# Side-chain replacements in a minibinder against a bacterial UPF0033 domain

A binder for this site had to cover exposed hydrocarbon while accommodating the polar groups around it. The target, a bacterial UPF0033 domain-containing protein, presented a loop and helical surfaces on which proline and aliphatic side chains lay close to acids, bases and amides. Burying the former is generally favorable, whereas burying the latter costs hydration that new partners must repay.

The target had this sequence: MTEEQLDVKGLLCPMPVIRTQNRVKTLAAGQRLRVVGTDPGMLNDIPAWCRINGHRLVVAERNGGEIVVVMEVGLDG

The 88-residue starting minibinder had this sequence: SNIFEKFRKKGGKEMLEFMEKQLEKLRKMIENGELTEEKLSKMLREARKEMMKMAKKNNLDDDDFWKLWNFFLEKVEEILEEFEEKNR

Folding the sequences together gives this model.
């Protein structure tokens, strides 16, 4: 199962969530999305978005100057 | 929908009216050629601050707030998609 990547570096909250929302529309249940950005607000916003929309949060971490969130798309987007 | 009915019962009519006004403001910015990524981000951050104030005023819990906020962002995305299609 491949992991899609979405680059949202340089975007401020809430634009990373909007981009994530849009990309997930094209993904199937069980696919993973790796979102890479620079706004620390992603660590709150994207996990909350995943919880509300039934996606599984796999990783949410700061890696140097980047924020990385990985999710697995749920059945009921 | 179920989200609208739940929120209306919790006294959230004020927040739904606010969301509608923000979506109309977005449409006008697009029609006038004024929308930029920076202006959109700023408008949405300010809208979130106001919606959080309304949520506290109306005793909405965090999950209900996040559901309404995510619903609002879905509507924003729909408007942006409409704009891109019309400007092809």
């Amino acid at each position: 199962m491949t992991e899609e990547q979405l680059d949202v570096k340089g975007l401020l909250c809430p634009m990373p969530v909007i981009r994530t929302q849009n990309r997930v529309k094209t993904l199937a249940a069980g696919q993973r999305l790796r979102v890479v950005g620079t706004d620390p607000g992603m660590l709150n916003d994207i996990p909350a978005w995943c919880r509300i929309n039934g996606h599984r949060l796999v990783v949410a971490e700061r890696n140097g100057g980047e924020i990385v969130v990985v999710m697995e798309v749920g059945l009921d987007g | 929908s179920n989200i609208f009915e739940k929120f209306r019962k919790k006294g959230g009519k004020e927040m739904l009216e606010f969301m509608e006004k923000q979506l109309e403001k977005l449409r006008k910015m697009i029609e006038n050629g004024e929308l930029t990524e920076e202006k959109l981000s700023k408008m949405l951050r300010e809208a979130r601050k106001e919606m959080m104030k309304m949520a506290k005023k109306n005793n909405l819990d965090d999950d209900d707030f996040w559901k309404l906020w995510n619903f609002f962002l879905e509507k924003v995305e729909e408007i942006l998609e409409e704009f891109e299609e019309k400007n092809r």

No experiment underlay this work: the structures and binding outcomes were all predictions. The binder met the target through its third and fourth helices. Each trial made paired replacements in the working design, the best obtained up to that point, and was compared with it. Pairing meant that neither replacement could be judged alone.

## 1. L73V and E77R

Both replacements lay in helix 4. Binder Leu73 had rested on target Val17 and Ile18, while Glu77 had hydrogen-bonded to target Gln21, touched Asn22 and formed a salt bridge with Lys25. The variant looked like a worse binder in the prediction. It could not be placed reliably, but valine plausibly fell short of the hydrophobic surface, and arginine may have been repelled by Lys25.

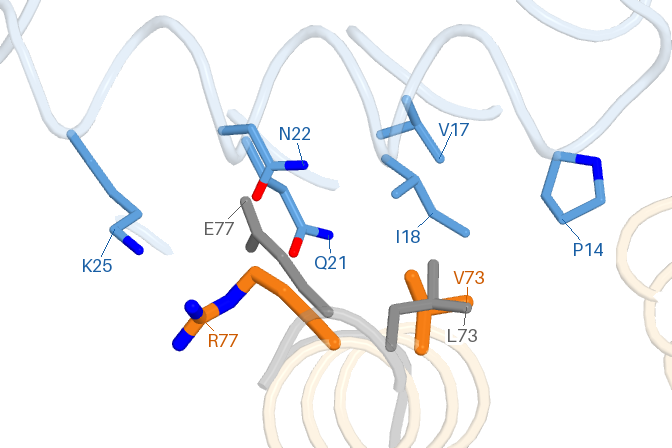
E77R and L73V near target Val17, Ile18, Gln21 and Lys25, with old side chains gray, new ones orange and target residues blue. Throughout, dashed lines are the polar contacts of just the one model drawn; the description keeps to bonds found in a majority of the models.

## 2. W66H and K67Y

In helix 4, binder Trp66 had covered target Asp45, Ala48 and Ile52, and Lys67 had also touched Ile52. The modelled interaction lost strength against the working design. Its geometry was uncertain, although the more polar histidine may have suited Ala48 and Ile52 poorly.

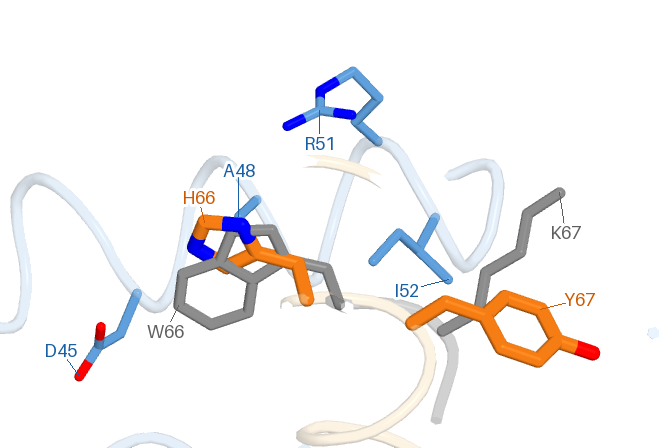
W66H and K67Y beside target Asp45, Ala48, Arg51 and Ile52.

## 3. R45V and E74S

Binder Arg45, in helix 3, had lain against target Cys13 and hydrogen-bonded to its backbone; Glu74, in helix 4, had only grazed target Gln21. With these replacements, the binder was predicted to bind less tightly. No dependable arrangement emerged, but a valine side chain could not have supplied that hydrogen bond.

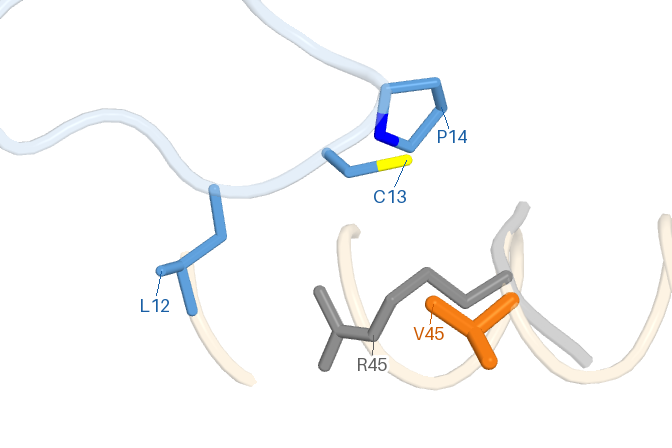
R45V beside target Leu12, Cys13 and Pro14.

## 4. R45Q and R48H

These replacements removed helix 3 arginines: Arg45, bonded to the target's Cys13 backbone, and Arg48, paired with target Asp45. The variant was expected to show weaker binding. Its placement was again unresolved. Glutamine and histidine can donate hydrogen bonds, but they perhaps lacked the necessary reach or charge.

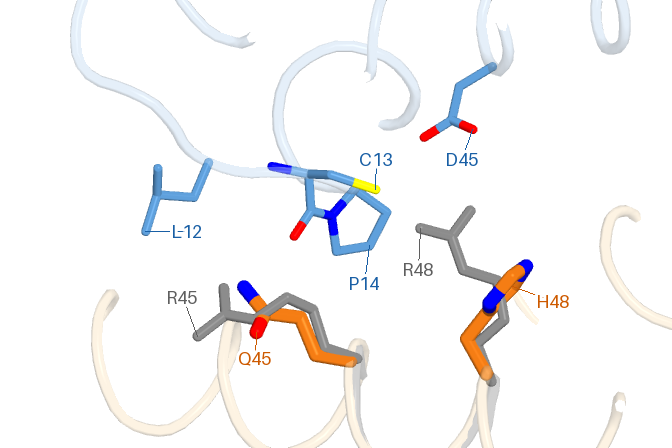
R45Q and R48H near target Cys13 and Asp45, with the variant laid onto the earlier design's pose.

## 5. R48K and E77G

Binder Arg48 had paired with target Asp45, and Glu77 had engaged target Gln21, Asn22 and Lys25. The model indicated a stronger interface, and the variant became the working design. Lys48 kept the salt bridge, while Gly77 only brushed target Ile18, Gln21 and Asn22, and binder Arg45 lost its hydrogen bond. These contacts did not explain the gain, though glycine may have let the helices approach more closely.

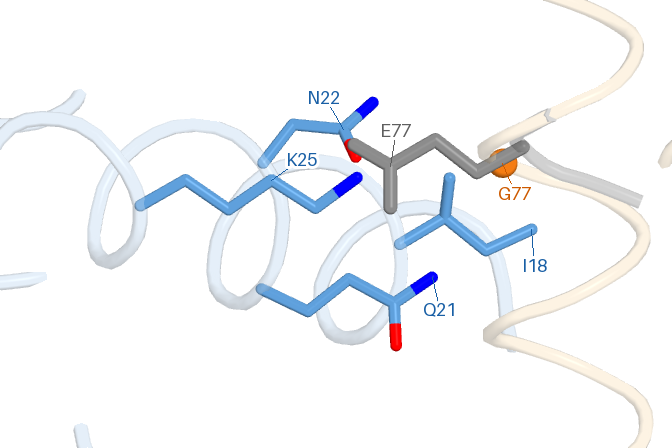
E77G facing target Ile18, Gln21, Asn22 and Lys25.

## 6. L40F and L73M

Binder Leu40, in helix 3, had touched target Met15. Leu73 by then lay against target Pro14, Val17 and Ile18, with a backbone hydrogen bond to Gln21. The change was predicted to reduce affinity greatly, and the complex could not be modelled with confidence. Phenylalanine may have crowded Met15, and flexible methionine may have fitted less snugly than leucine.

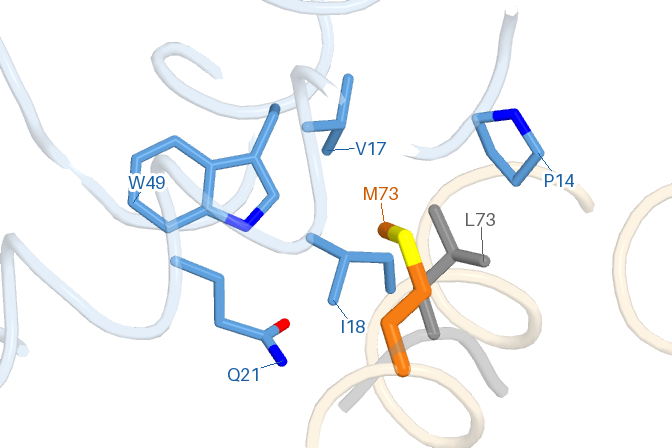
L73M among target Pro14, Val17, Ile18, Gln21 and Trp49.

## 7. R45A and E81A

In the working design, Arg45 only skimmed target Leu12, Cys13 and Pro14, while Glu81, in helix 4, touched target Asn22 and paired with Lys25. The variant looked like a poorer binder in the model. Neither alanine held a contact. Binder Glu74 took over the salt bridge to Lys25, apparently without compensating for the truncations.

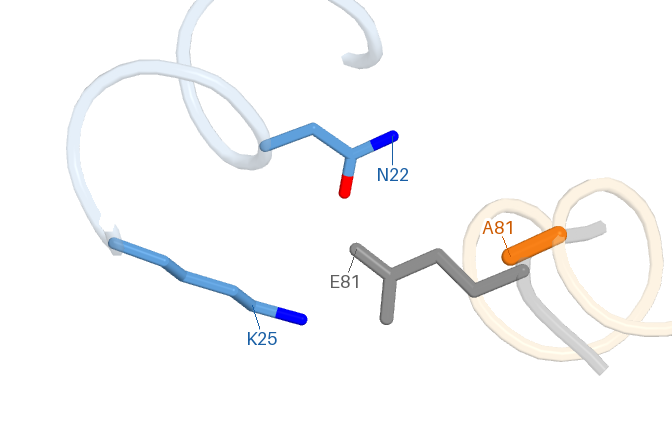
E81A opposite target Asn22 and Lys25.

## 8. L40Y and L73V

The binder leucines were replaced again, Leu40 at target Met15 and Leu73 at target Pro14, Val17 and Ile18. The computed interaction lost much of its strength, and no trustworthy geometry was obtained. The result echoed trial 6, consistent with too much bulk at position 40, a poor fit at 73, or both.

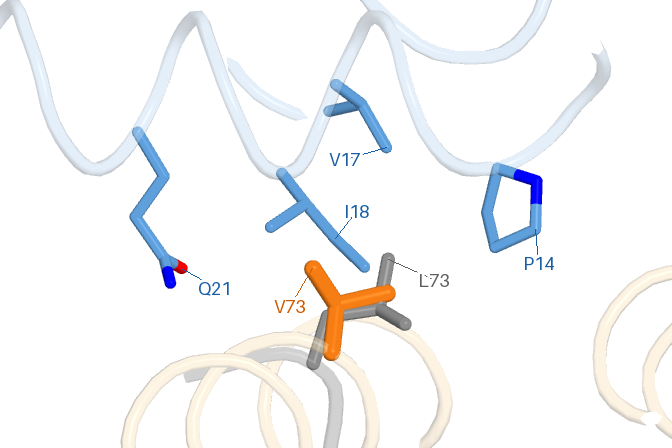
L73V beside target Pro14, Val17, Ile18 and Gln21.

## 9. E37D and N70F

Binder Glu37, in helix 3, had touched target Leu11 and paired with Arg19; Asn70, in helix 4, had touched target Trp49. The variant appeared in the model to bind far more tightly, and both replacements were carried forward.

Phe70 lay against target Val17, Ala48, Trp49 and Ile52, and binder Asp63 gained contact with Ile52. Asp37 held no steady contact, and the Glu81 salt bridge and Leu73 hydrogen bond were among the interactions lost. The likeliest explanation was that an aromatic ring filled a hydrophobic hollow which the small, polar asparagine had left largely uncovered.

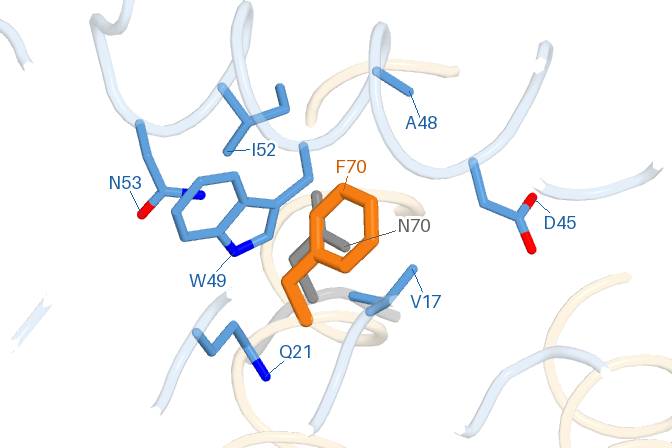
N70F among target Val17, Ala48, Trp49 and Ile52.

## 10. L73S and E78D

Binder Leu73 had covered target Pro14, Val17 and Ile18, whereas Glu78, also in helix 4, had scarcely reached target Lys25. Much weaker binding was predicted. Ser73 retained only Ile18, and Asp78 made no lasting contact. Loss of hydrophobic coverage at position 73 was the more probable cause.

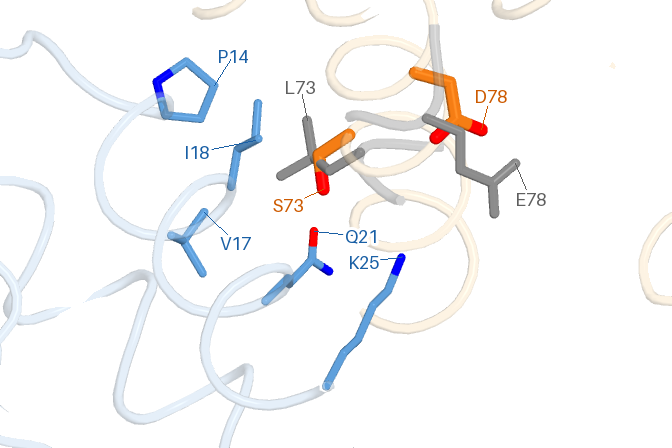
L73S and E78D near target Pro14, Val17, Ile18 and Lys25.

## 11. K48L and E74R

Binder Lys48 had paired with target Asp45, and Glu74 had lightly touched target Gln21 and Lys25. According to the model, the replacements greatly weakened the interface. Leu48 found no partner, and Arg74 merely grazed target Gln21 and Asn53. Losing a salt bridge while placing positive charge near Lys25 probably worsened the electrostatic match.

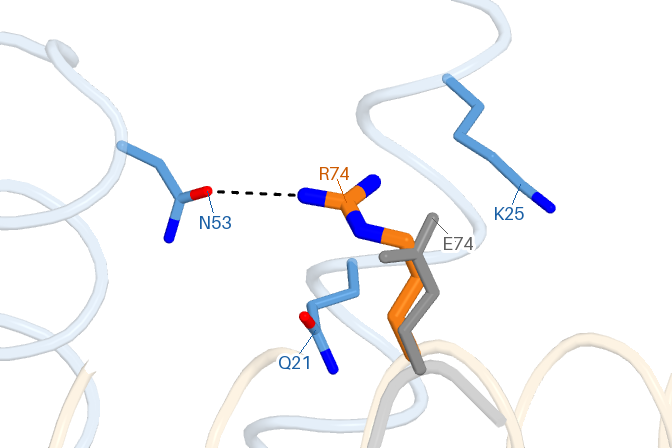
E74R near target Gln21, Lys25 and Asn53.

## 12. E14K and W66L

Binder Glu14, in helix 2, had made no steady target contact, while Trp66 lay on target Ala48 and Ile52. The change was computed to enhance affinity and entered the working design.

Lys14 remained out of contact, and Leu66 kept Ile52. Binder Gly77 gained a backbone hydrogen bond to target Asn22 and Glu78 paired with Lys25, while Lys48 lost its salt bridge. Leucine, smaller than tryptophan but less polar than histidine, may have let helix 4 settle while still covering Ile52.

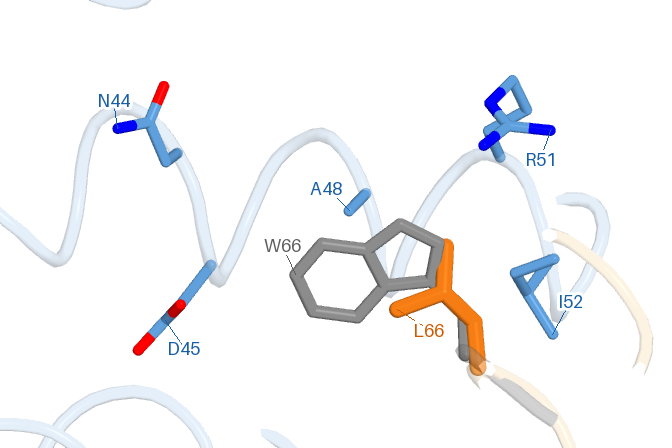
W66L beside target Asp45, Ala48, Arg51 and Ile52.

## 13. D63I and F70I

In helix 4, binder Asp63 had paired with target Arg51 and touched Ile52, and Phe70 had contacted target Ala48, Trp49 and Ile52. The variant looked like a far worse binder in the prediction. Ile63 lost contact, and Ile70 reached only Trp49 and Ile52. Binder Asp37 paired with target Arg19 and Glu81 replaced Glu78 at Lys25, but these shifts apparently could not offset the missing charge and ring.

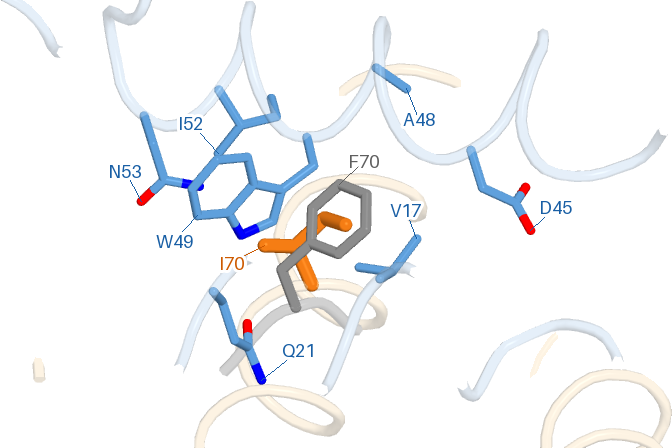
F70I among target Val17, Ala48, Trp49 and Ile52.

## 14. E74L and L80F

Binder Glu74 had rested on target Gln21, and Leu80, also in helix 4, on target Met15. The predicted interaction lost strength. Leu74 only brushed Gln21 and Lys25, Phe80 scarcely met Met15, and the Gly77 hydrogen bond disappeared. Leucine probably suited those polar neighbors poorly, and the larger ring may have displaced the helix.

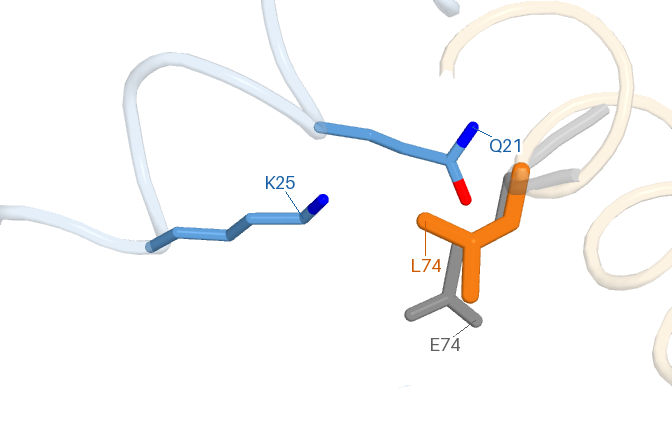
E74L facing target Gln21 and Lys25.

## 15. S41R and K48N

In helix 3, binder Ser41 had touched target Leu12 and hydrogen-bonded to the Cys13 backbone, while Lys48 only grazed target Asp45. The variant was modelled as binding less tightly. Arg41 kept Leu12 but lost the bond, Asn48 made no steady contact, and binder Val76 left target Ile18. Arginine may have been too large to sit so near the loop.

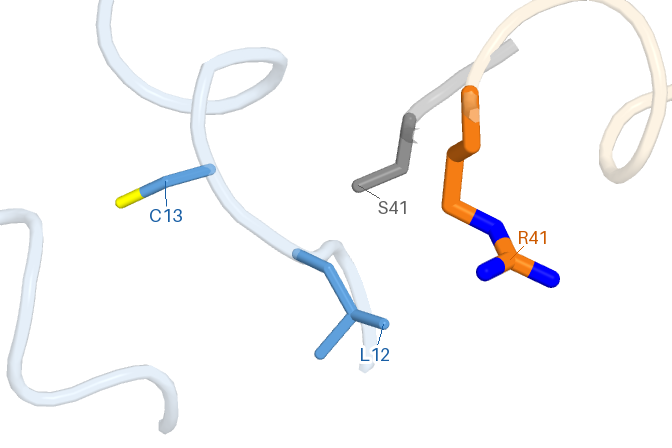
S41R beside target Leu12 and Cys13.

## 16. E46K and F72L

Neither Glu46, in binder helix 3, nor Phe72, in helix 4, had steadily touched the target. The variant was expected to show stronger binding and became the working design. Both new residues also stayed out of contact, but binder Asp37 gained target Leu11, and Glu81 replaced Glu78 at target Lys25. Any benefit was presumably indirect, and the contacts did not establish its cause.

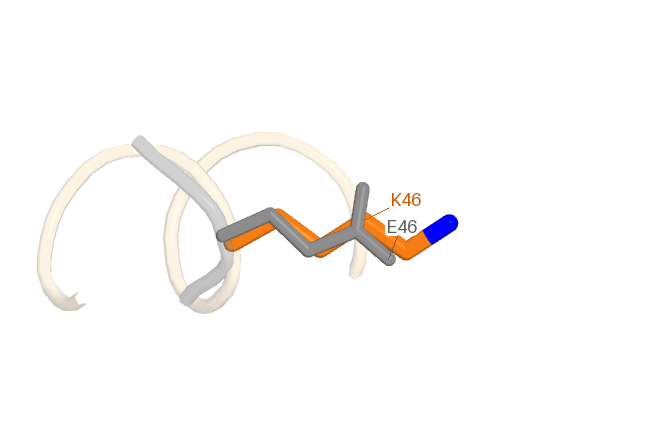
E46K, with no target residue close enough to be drawn.

## 17. R45H and D63P

Binder Arg45 was again hydrogen-bonded to the target's Cys13 backbone, and Asp63 engaged target Arg51 and Ile52. The model indicated a weakened interface. His45 only grazed Cys13 and Pro63 only grazed Ile52; binder Leu73 also lost target Val17, and Glu81 lost Asn22. The missing hydrogen bond and salt bridge offered a likely reason, and proline may also have disturbed helix 4.

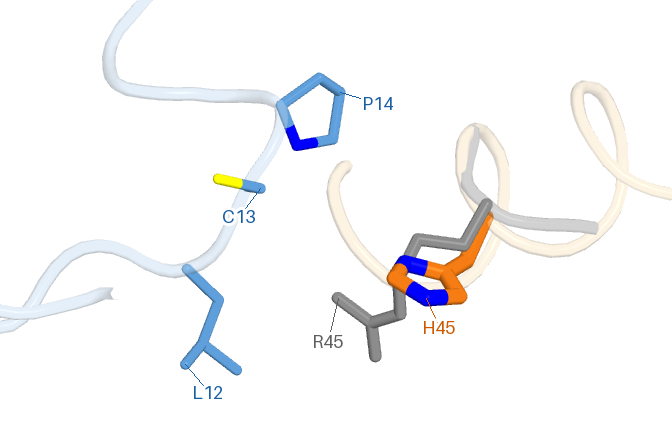
R45H beside target Leu12, Cys13 and Pro14.

## 18. L40A and S41A

Binder Leu40 had touched target Met15, and Ser41 had hydrogen-bonded to the target's Cys13 backbone. The change was predicted to be roughly affinity-neutral, and the working design was retained. Both alanines contacted Met15, while binder Phe70 and Leu73 lost target Val17. Small side chains seemed tolerable here, even without the serine hydrogen bond.

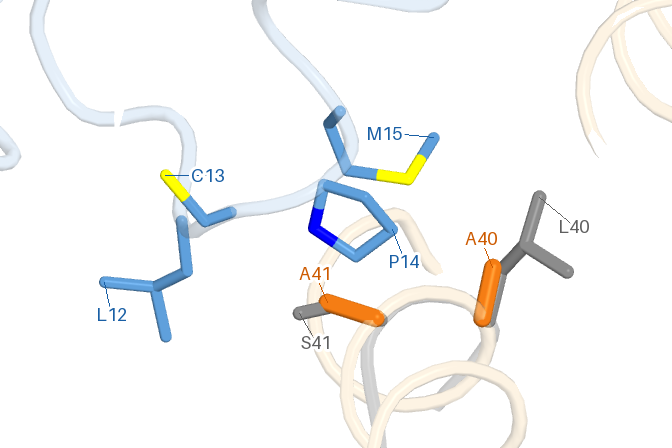
S41A and L40A beside target Leu12, Cys13, Pro14 and Met15.

## The resulting design

The best design overall came from trial 16 and carried E14K, E37D, E46K, R48K, W66L, N70F, F72L and E77G. It was predicted to bind far better than the starting design, with a confidently modelled interface.

Its sequence was: SNIFEKFRKKGGKKMLEFMEKQLEKLRKMIENGELTDEKLSKMLRKAKKEMMKMAKKNNLDDDDFLKLWFFLLEKVGEILEEFEEKNR

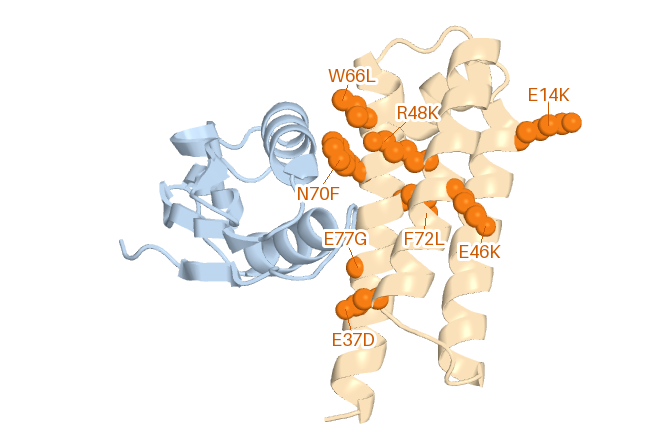
The final complex, with the target pale blue, the binder pale orange and side chains that differ from the start as orange spheres.

## What the predictions favored at this site

The predictions favored a hydrophobic center on binder helix 4: an aromatic Phe70 against target Val17, Ala48, Trp49 and Ile52, and Leu73 across Pro14, Val17 and Ile18. Every variant replacing Leu73 fared worse. Around these, binder Leu66 covered target Ile52, Leu44 and Trp69 met Pro14, and Val76 met Ile18. Glycine at binder position 77 allowed a backbone hydrogen bond to target Asn22.

At the rim, the favored design set acids against target bases: Asp37 with Arg19, Asp63 with Arg51 and Glu81 with Lys25. Binder Arg45 and Ser41 bonded to the target's Cys13 backbone; all variants lacking the arginine fared worse, whereas the serine appeared dispensable. Lysine at position 48 and glutamate at 74 accompanied the best results despite inconstant contacts.

Within the limits of paired replacements, the predictions argued against aromatic residues at binder positions 40 and 80, arginine at 41, positive charge facing target Lys25, loss of the acid at 63, and smaller or polar side chains in place of Phe70 and Leu73.